The starting design is a 121-residue nanobody directed at a DUF2147 domain-containing protein from Bacteroidota. All structures and binding effects described here are predicted by computer, not measured in a laboratory.

Target: MKTRKRLWMRLCLSALLLIAGSFYVHAQDLAGIWLTKDGISKIEIYKAKDGLYYGKLIWTKDQSADAKKFHGELILTGLNKESDKEYQGKAHDPEQDKTYSCTIKVKDINHLDLRGYIGISIIGRTERWIRVSR

Starting nanobody: QVQLVETGGGSVQAGDSLTLSCAASERIPDDGDIGWYRQVPGKEREPVAALRLSDGSTNYADSVEGRFTISRDNAKNTMYLRMSSLKPEDTAVYYCAADLPGRFFFPRFYWGQGTQVTVSS

Numbering runs sequentially along each chain. The nanobody leans mainly on CDR3, whose phenylalanines F104, F105, F106 and F109 cover largely hydrophobic target surface, while its R103 and R108 pair with target acids. Framework and CDR2 residues meet the target's isoleucine-rich loop around I122. Each candidate mutates the incumbent, the best design so far.

## Candidate 1

Problem: What does P107W/R108A/Y110E do in CDR3?

Solution: Predicted stability hardly changes, and the incumbent stays. Alanine cannot keep R108's salt bridges to target D93 and E95, but the pose is too uncertain to show what compensates.

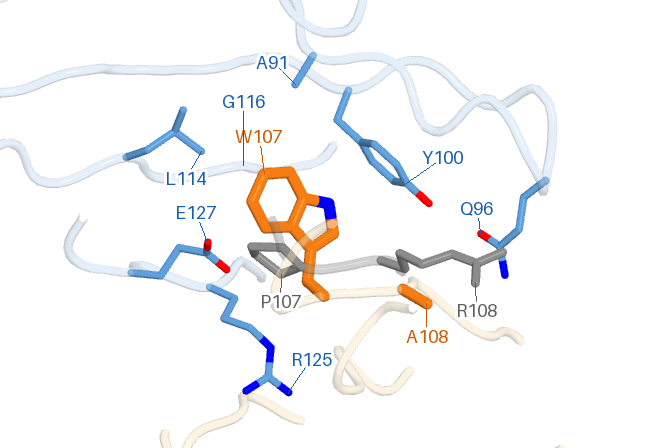
P107W/R108A near target Q96, Y100 and E127, with old side chains gray, new ones orange and target residues blue. In every panel, a dashed line is a polar contact in that particular model; the text follows the consensus of the predictions, so the two can differ.

## Candidate 2

Problem: How does D33Q fare in CDR1?

Solution: It is expected to be neutral and is not kept. Aspartate only grazes the target, whereas glutamine contacts target I123 and hydrogen-bonds to the G124 backbone. Lost CDR3 contacts may offset this.

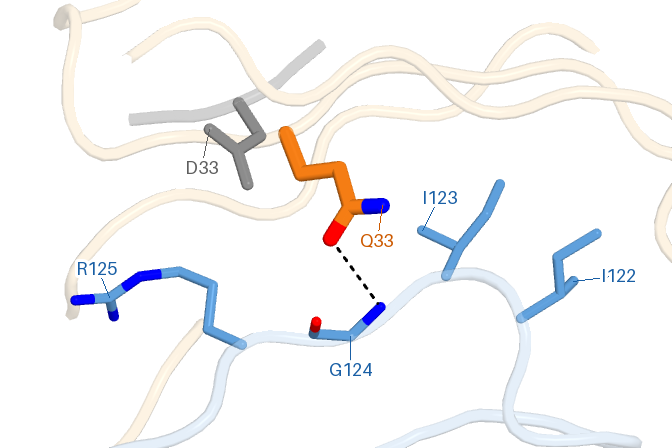
D33Q beside target I123, G124 and R125.

## Candidate 3

Problem: What follows from D31E/R103Y/Y110L, spanning CDR1 and CDR3?

Solution: The trio is predicted to destabilize the complex and is dropped. Tyrosine cannot reproduce R103's salt bridge to target E95, though without a reliable pose no single mutation can be blamed.

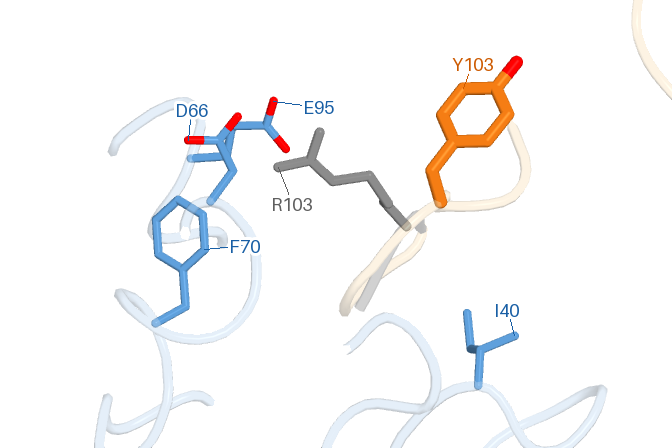
R103Y near target D66, F70 and E95.

## Candidate 4

Problem: Does N59E in CDR2 matter?

Solution: No real change is predicted, so it is left behind. Asparagine only brushes target I122, suggesting little is at stake; the glutamate's placement is uncertain.

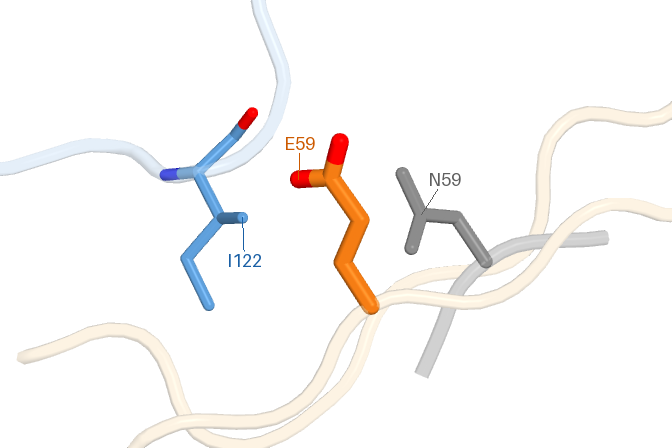
N59E beside target I122.

## Candidate 5

Problem: What happens with F106V/Y110L in CDR3?

Solution: The pair is expected neither to help nor to hurt, and the incumbent stands. Valine gives up the ring's contacts with target L76, L114 and W129, and leucine loses target Q96. New salt bridges from binder D31 and D33 may compensate.

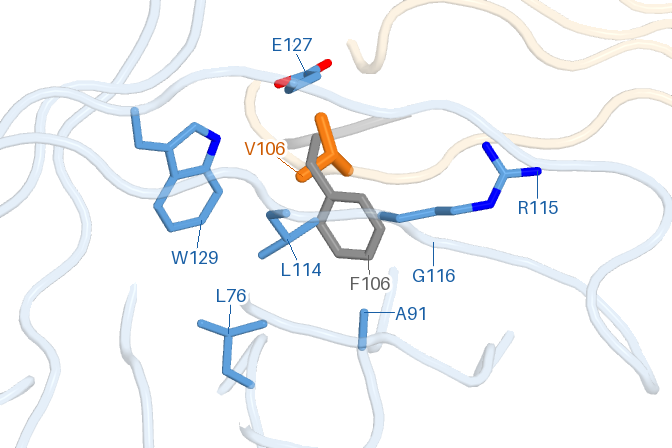
F106V near target L76, A91, L114 and W129.

## Candidate 6

Problem: How does F109Q in CDR3 compare?

Solution: It is predicted to stabilize the complex and becomes the incumbent. Phenylalanine lies against target Y100, Y117 and I118; polar glutamine instead hydrogen-bonds to target K98 and the Q96 backbone. The pose shifts, bringing binder R52 to target I123 and G124, so the benefit may reflect the whole rearrangement.

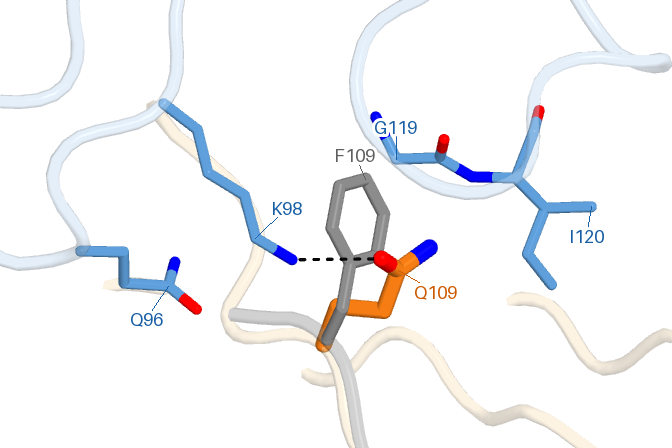
F109Q near target Q96 and K98, with the old binder overlaid on the candidate's pose.

## Candidate 7

Problem: What comes of G32D/P101A, in CDR1 and CDR3?

Solution: It is expected to hurt badly and is discarded. Binder G32 skims target R125, and P101 has no steady partner. Replacing glycine may restrict the loop, but no dependable pose confirms this.

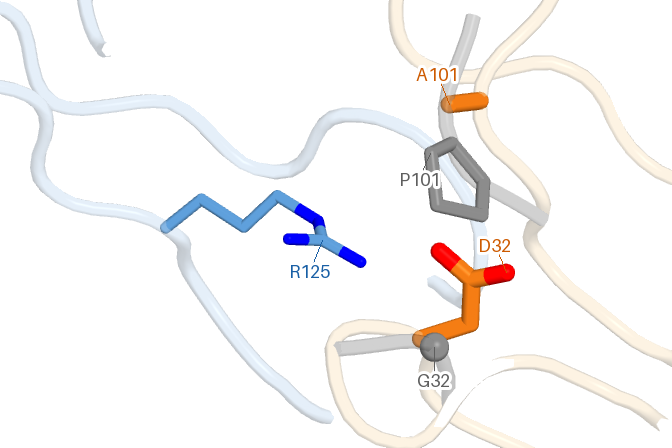
G32D/P101A near target R125, overlaid on the earlier design's pose.

## Candidate 8

Problem: And D31E/D99T/P101A, in the same loops?

Solution: Together they are predicted to stabilize the complex, and all carry forward. The pose shifts again. Where aspartate only grazes target R125, the longer E31 lies along target K37 and R125 through E127, pairing backbones with T126. Position 99 moves from target G119 and I120 to G124 and R125, and A101 gains contact with R125. Binder D33 also forms a salt bridge with target R115. D31E and P101A each appear in an earlier losing candidate, so context seems to matter.

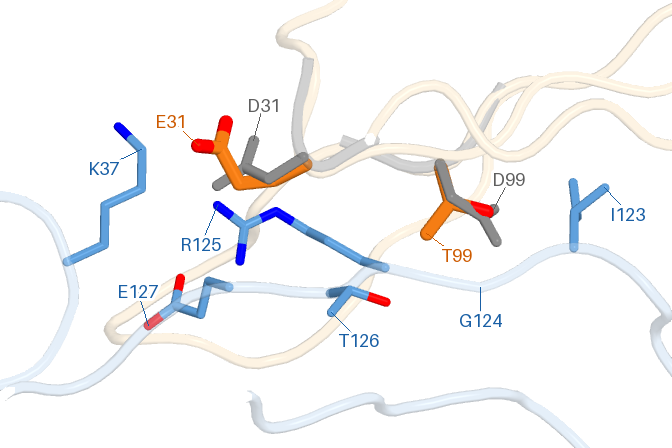
D31E/D99T near target K37 and G124 through E127, with the old binder overlaid on the candidate's pose.

## Candidate 9

Problem: What is the effect of R52Q/A98S/G102R, across CDR2 and CDR3?

Solution: Strong destabilization is predicted, and the incumbent stays. Glutamine removes a like charge beside target R115, but also replaces a side chain resting against it. Binder A98 and G102 have little target contact, and the uncertain pose leaves the loss unexplained.

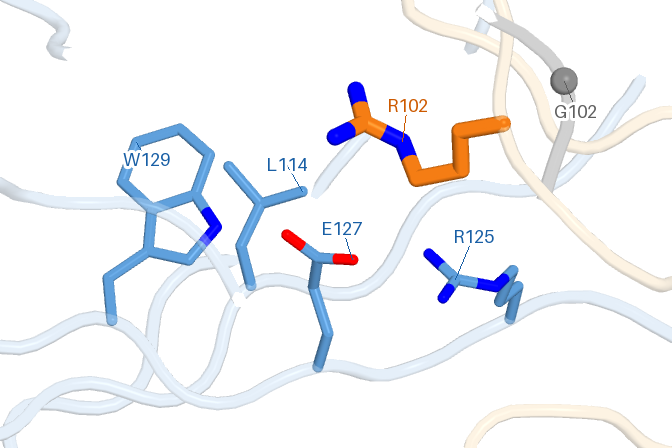
G102R near target R125, E127 and W129, overlaid on the earlier design's pose.

## Candidate 10

Problem: How does E31Y/S54L fare, in CDR1 and CDR2?

Solution: The pair is expected to hurt greatly and is set aside. Binder S54 only skims target T126, whereas E31 lies against basic K37 and R125. Losing that acid is a plausible cause, though the new pose is unresolved.

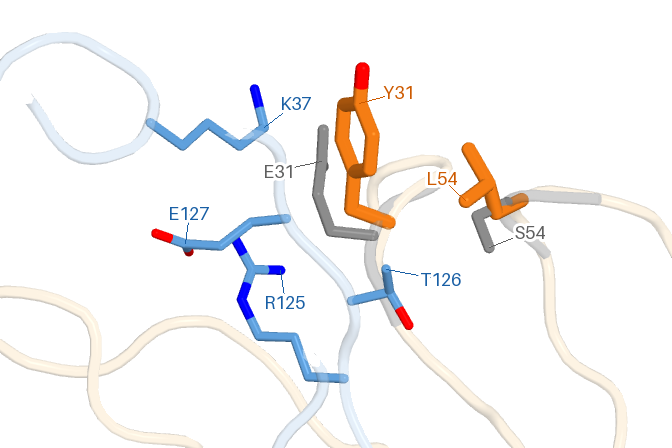
E31Y/S54L near target K37, R125 and T126.

## Candidate 11

Problem: What about G32K/P107S, in CDR1 and CDR3?

Solution: The complex is predicted to be sharply destabilized, so neither is kept. Binder P107 rests on target Y100 and accepts a backbone hydrogen bond from it. Serine may loosen that fit, and lysine may be repelled by target R125, but no trustworthy pose emerges.

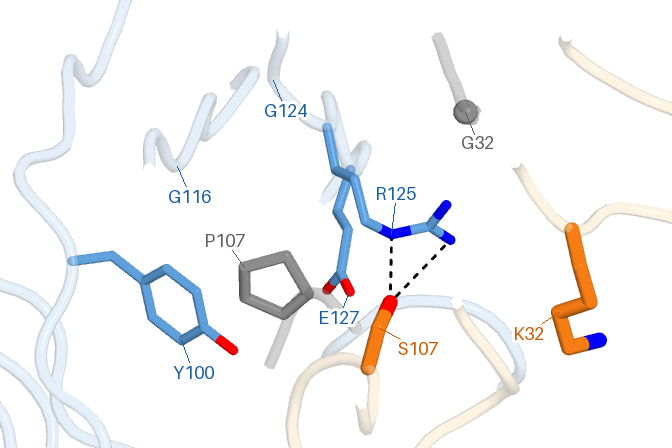
G32K/P107S near target Y100, G124 and R125.

## Candidate 12

Problem: What does A101P/F105G/Q109L do in CDR3?

Solution: It is expected to hurt and is dropped. Proline keeps alanine's contact with target R125, but glycine abandons the patch F105 now covers: target I43, I75, L76, L114 and W129. Leucine retains target I118 while losing glutamine's hydrogen bond to S121. Any of these losses could contribute.

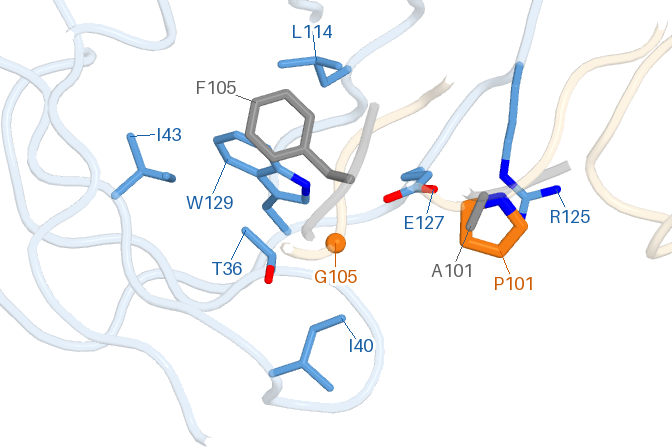
F105G/A101P near target I43, L114, R125 and W129.

## Candidate 13

Problem: How does R108K/Q109Y compare, also in CDR3?

Solution: The pair is predicted to stabilize the complex and becomes the incumbent. Tyrosine keeps glutamine's contacts with target I118 and I123 and hydrogen-bonds to both backbones, in place of the bond to S121. Position 108 goes from brushing target Q96 to having no steady contact. Tyrosine is thus the likelier contributor, although it is not tested alone.

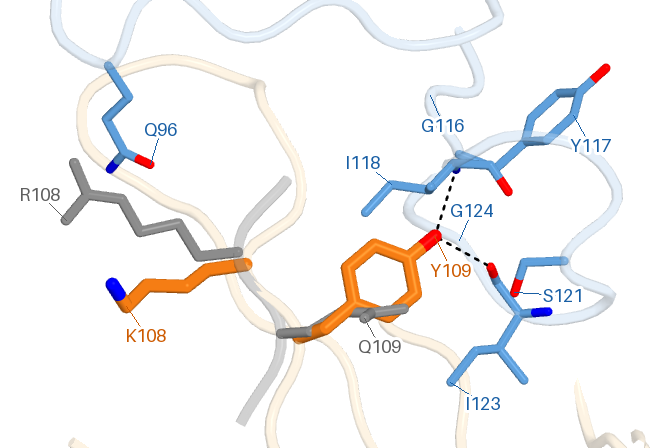
R108K/Q109Y near target Q96, I118, S121 and I123.

## Candidate 14

Problem: What follows from E31A/D33S in CDR1?

Solution: A large destabilization is predicted, and both acids stay. In the incumbent, E31 forms a salt bridge with target K37, and D33 with target R115. Neither replacement can do so, which probably matters, though the resulting pose is unclear.

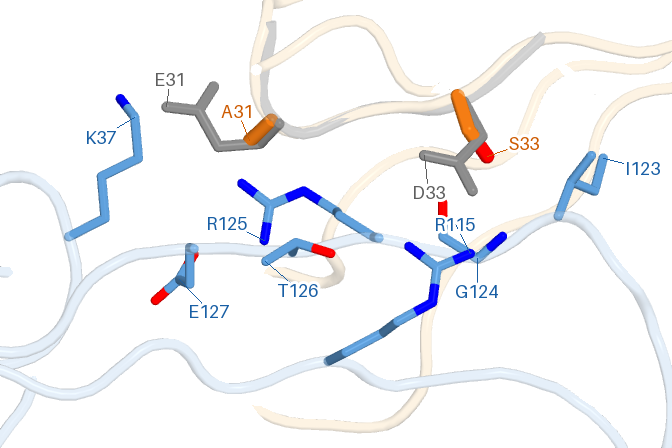
E31A/D33S near target K37, R115 and R125, overlaid on the earlier design's pose.

## Candidate 15

Problem: What happens with E31I/R52Y, in CDR1 and CDR2?

Solution: It is expected to hurt severely and is discarded. Isoleucine forfeits glutamate's network and merely grazes target R125. Tyrosine trades arginine's contact with target R115 for a hydrogen bond to the I122 backbone. Binder D30 picks up salt bridges to target K37 and R125, apparently without making up the loss.

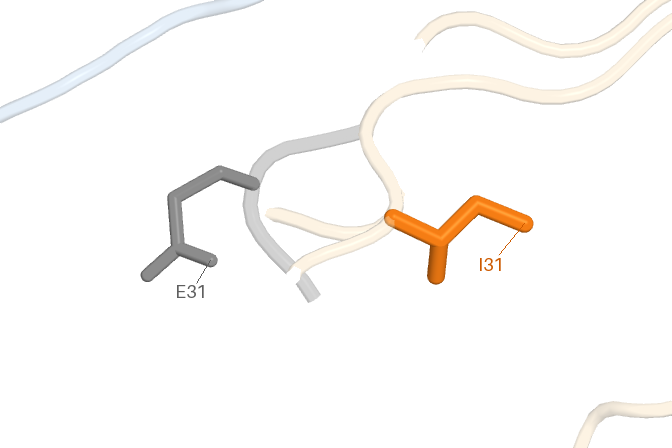
E31I, with the old binder overlaid on the candidate's pose and no target residue near enough to draw.

## Candidate 16

Problem: How does F105R fare in CDR3?

Solution: This mutation alone is predicted to destabilize the complex greatly, so phenylalanine stays. Arginine leaves the hydrophobic patch for a salt bridge with target E127, close to the like charges of K37 and R125. Binder E31 also loses its hold on target T126. The new charge pair seems a poor substitute for the ring's nonpolar contacts.

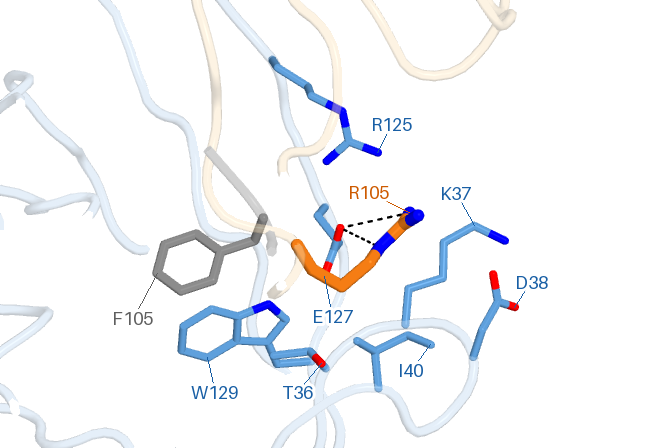
F105R near target K37, R125, E127 and W129.

## Candidate 17

Problem: Does S54T in CDR2 matter?

Solution: Predicted stability is about the same, and the incumbent remains. Threonine, a methyl group larger, makes fuller contact with target T126, apparently to little effect.

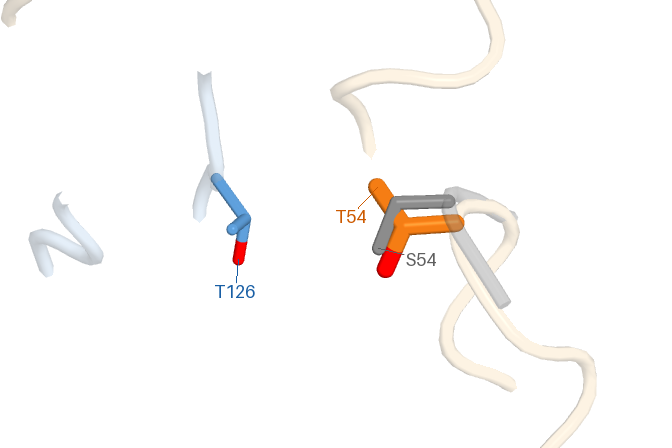
S54T beside target T126.

## What this target wants

The best design is candidate 13, carrying D31E/D99T/P101A/R108K/F109Y relative to the start. It is predicted to form a far more stable complex, with a confidently modelled interface.

Final nanobody: QVQLVETGGGSVQAGDSLTLSCAASERIPDEGDIGWYRQVPGKEREPVAALRLSDGSTNYADSVEGRFTISRDNAKNTMYLRMSSLKPEDTAVYYCAATLAGRFFFPKYYWGQGTQVTVSS

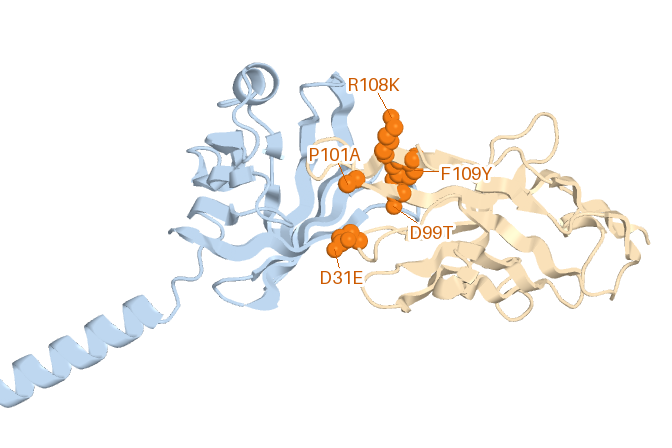
The final complex, with the target pale blue, the binder pale orange and side chains that differ from the start as orange spheres.

In this pose, the predictions favor a large hydrophobic side chain at binder position 105, covering the target's strand residues I43, I75, L76, L114 and W129. Binder F104, F106 and P107 extend that surface toward target F70 and Y100. At binder 109, tyrosine offers both a ring for target I118 and I123 and hydrogen bonding to their backbones.

Around this core, the predictions favor complementary charges: binder E31 and D33 facing target K37 and R115, and binder R103 facing target D62, D66 and E95. Small T99 and A101 fit along target I123 through R125.

They disfavor arginine at binder 105, as well as every tested combination that replaces E31, replaces G32 or removes the side chain at 105, although those combinations leave individual blame uncertain.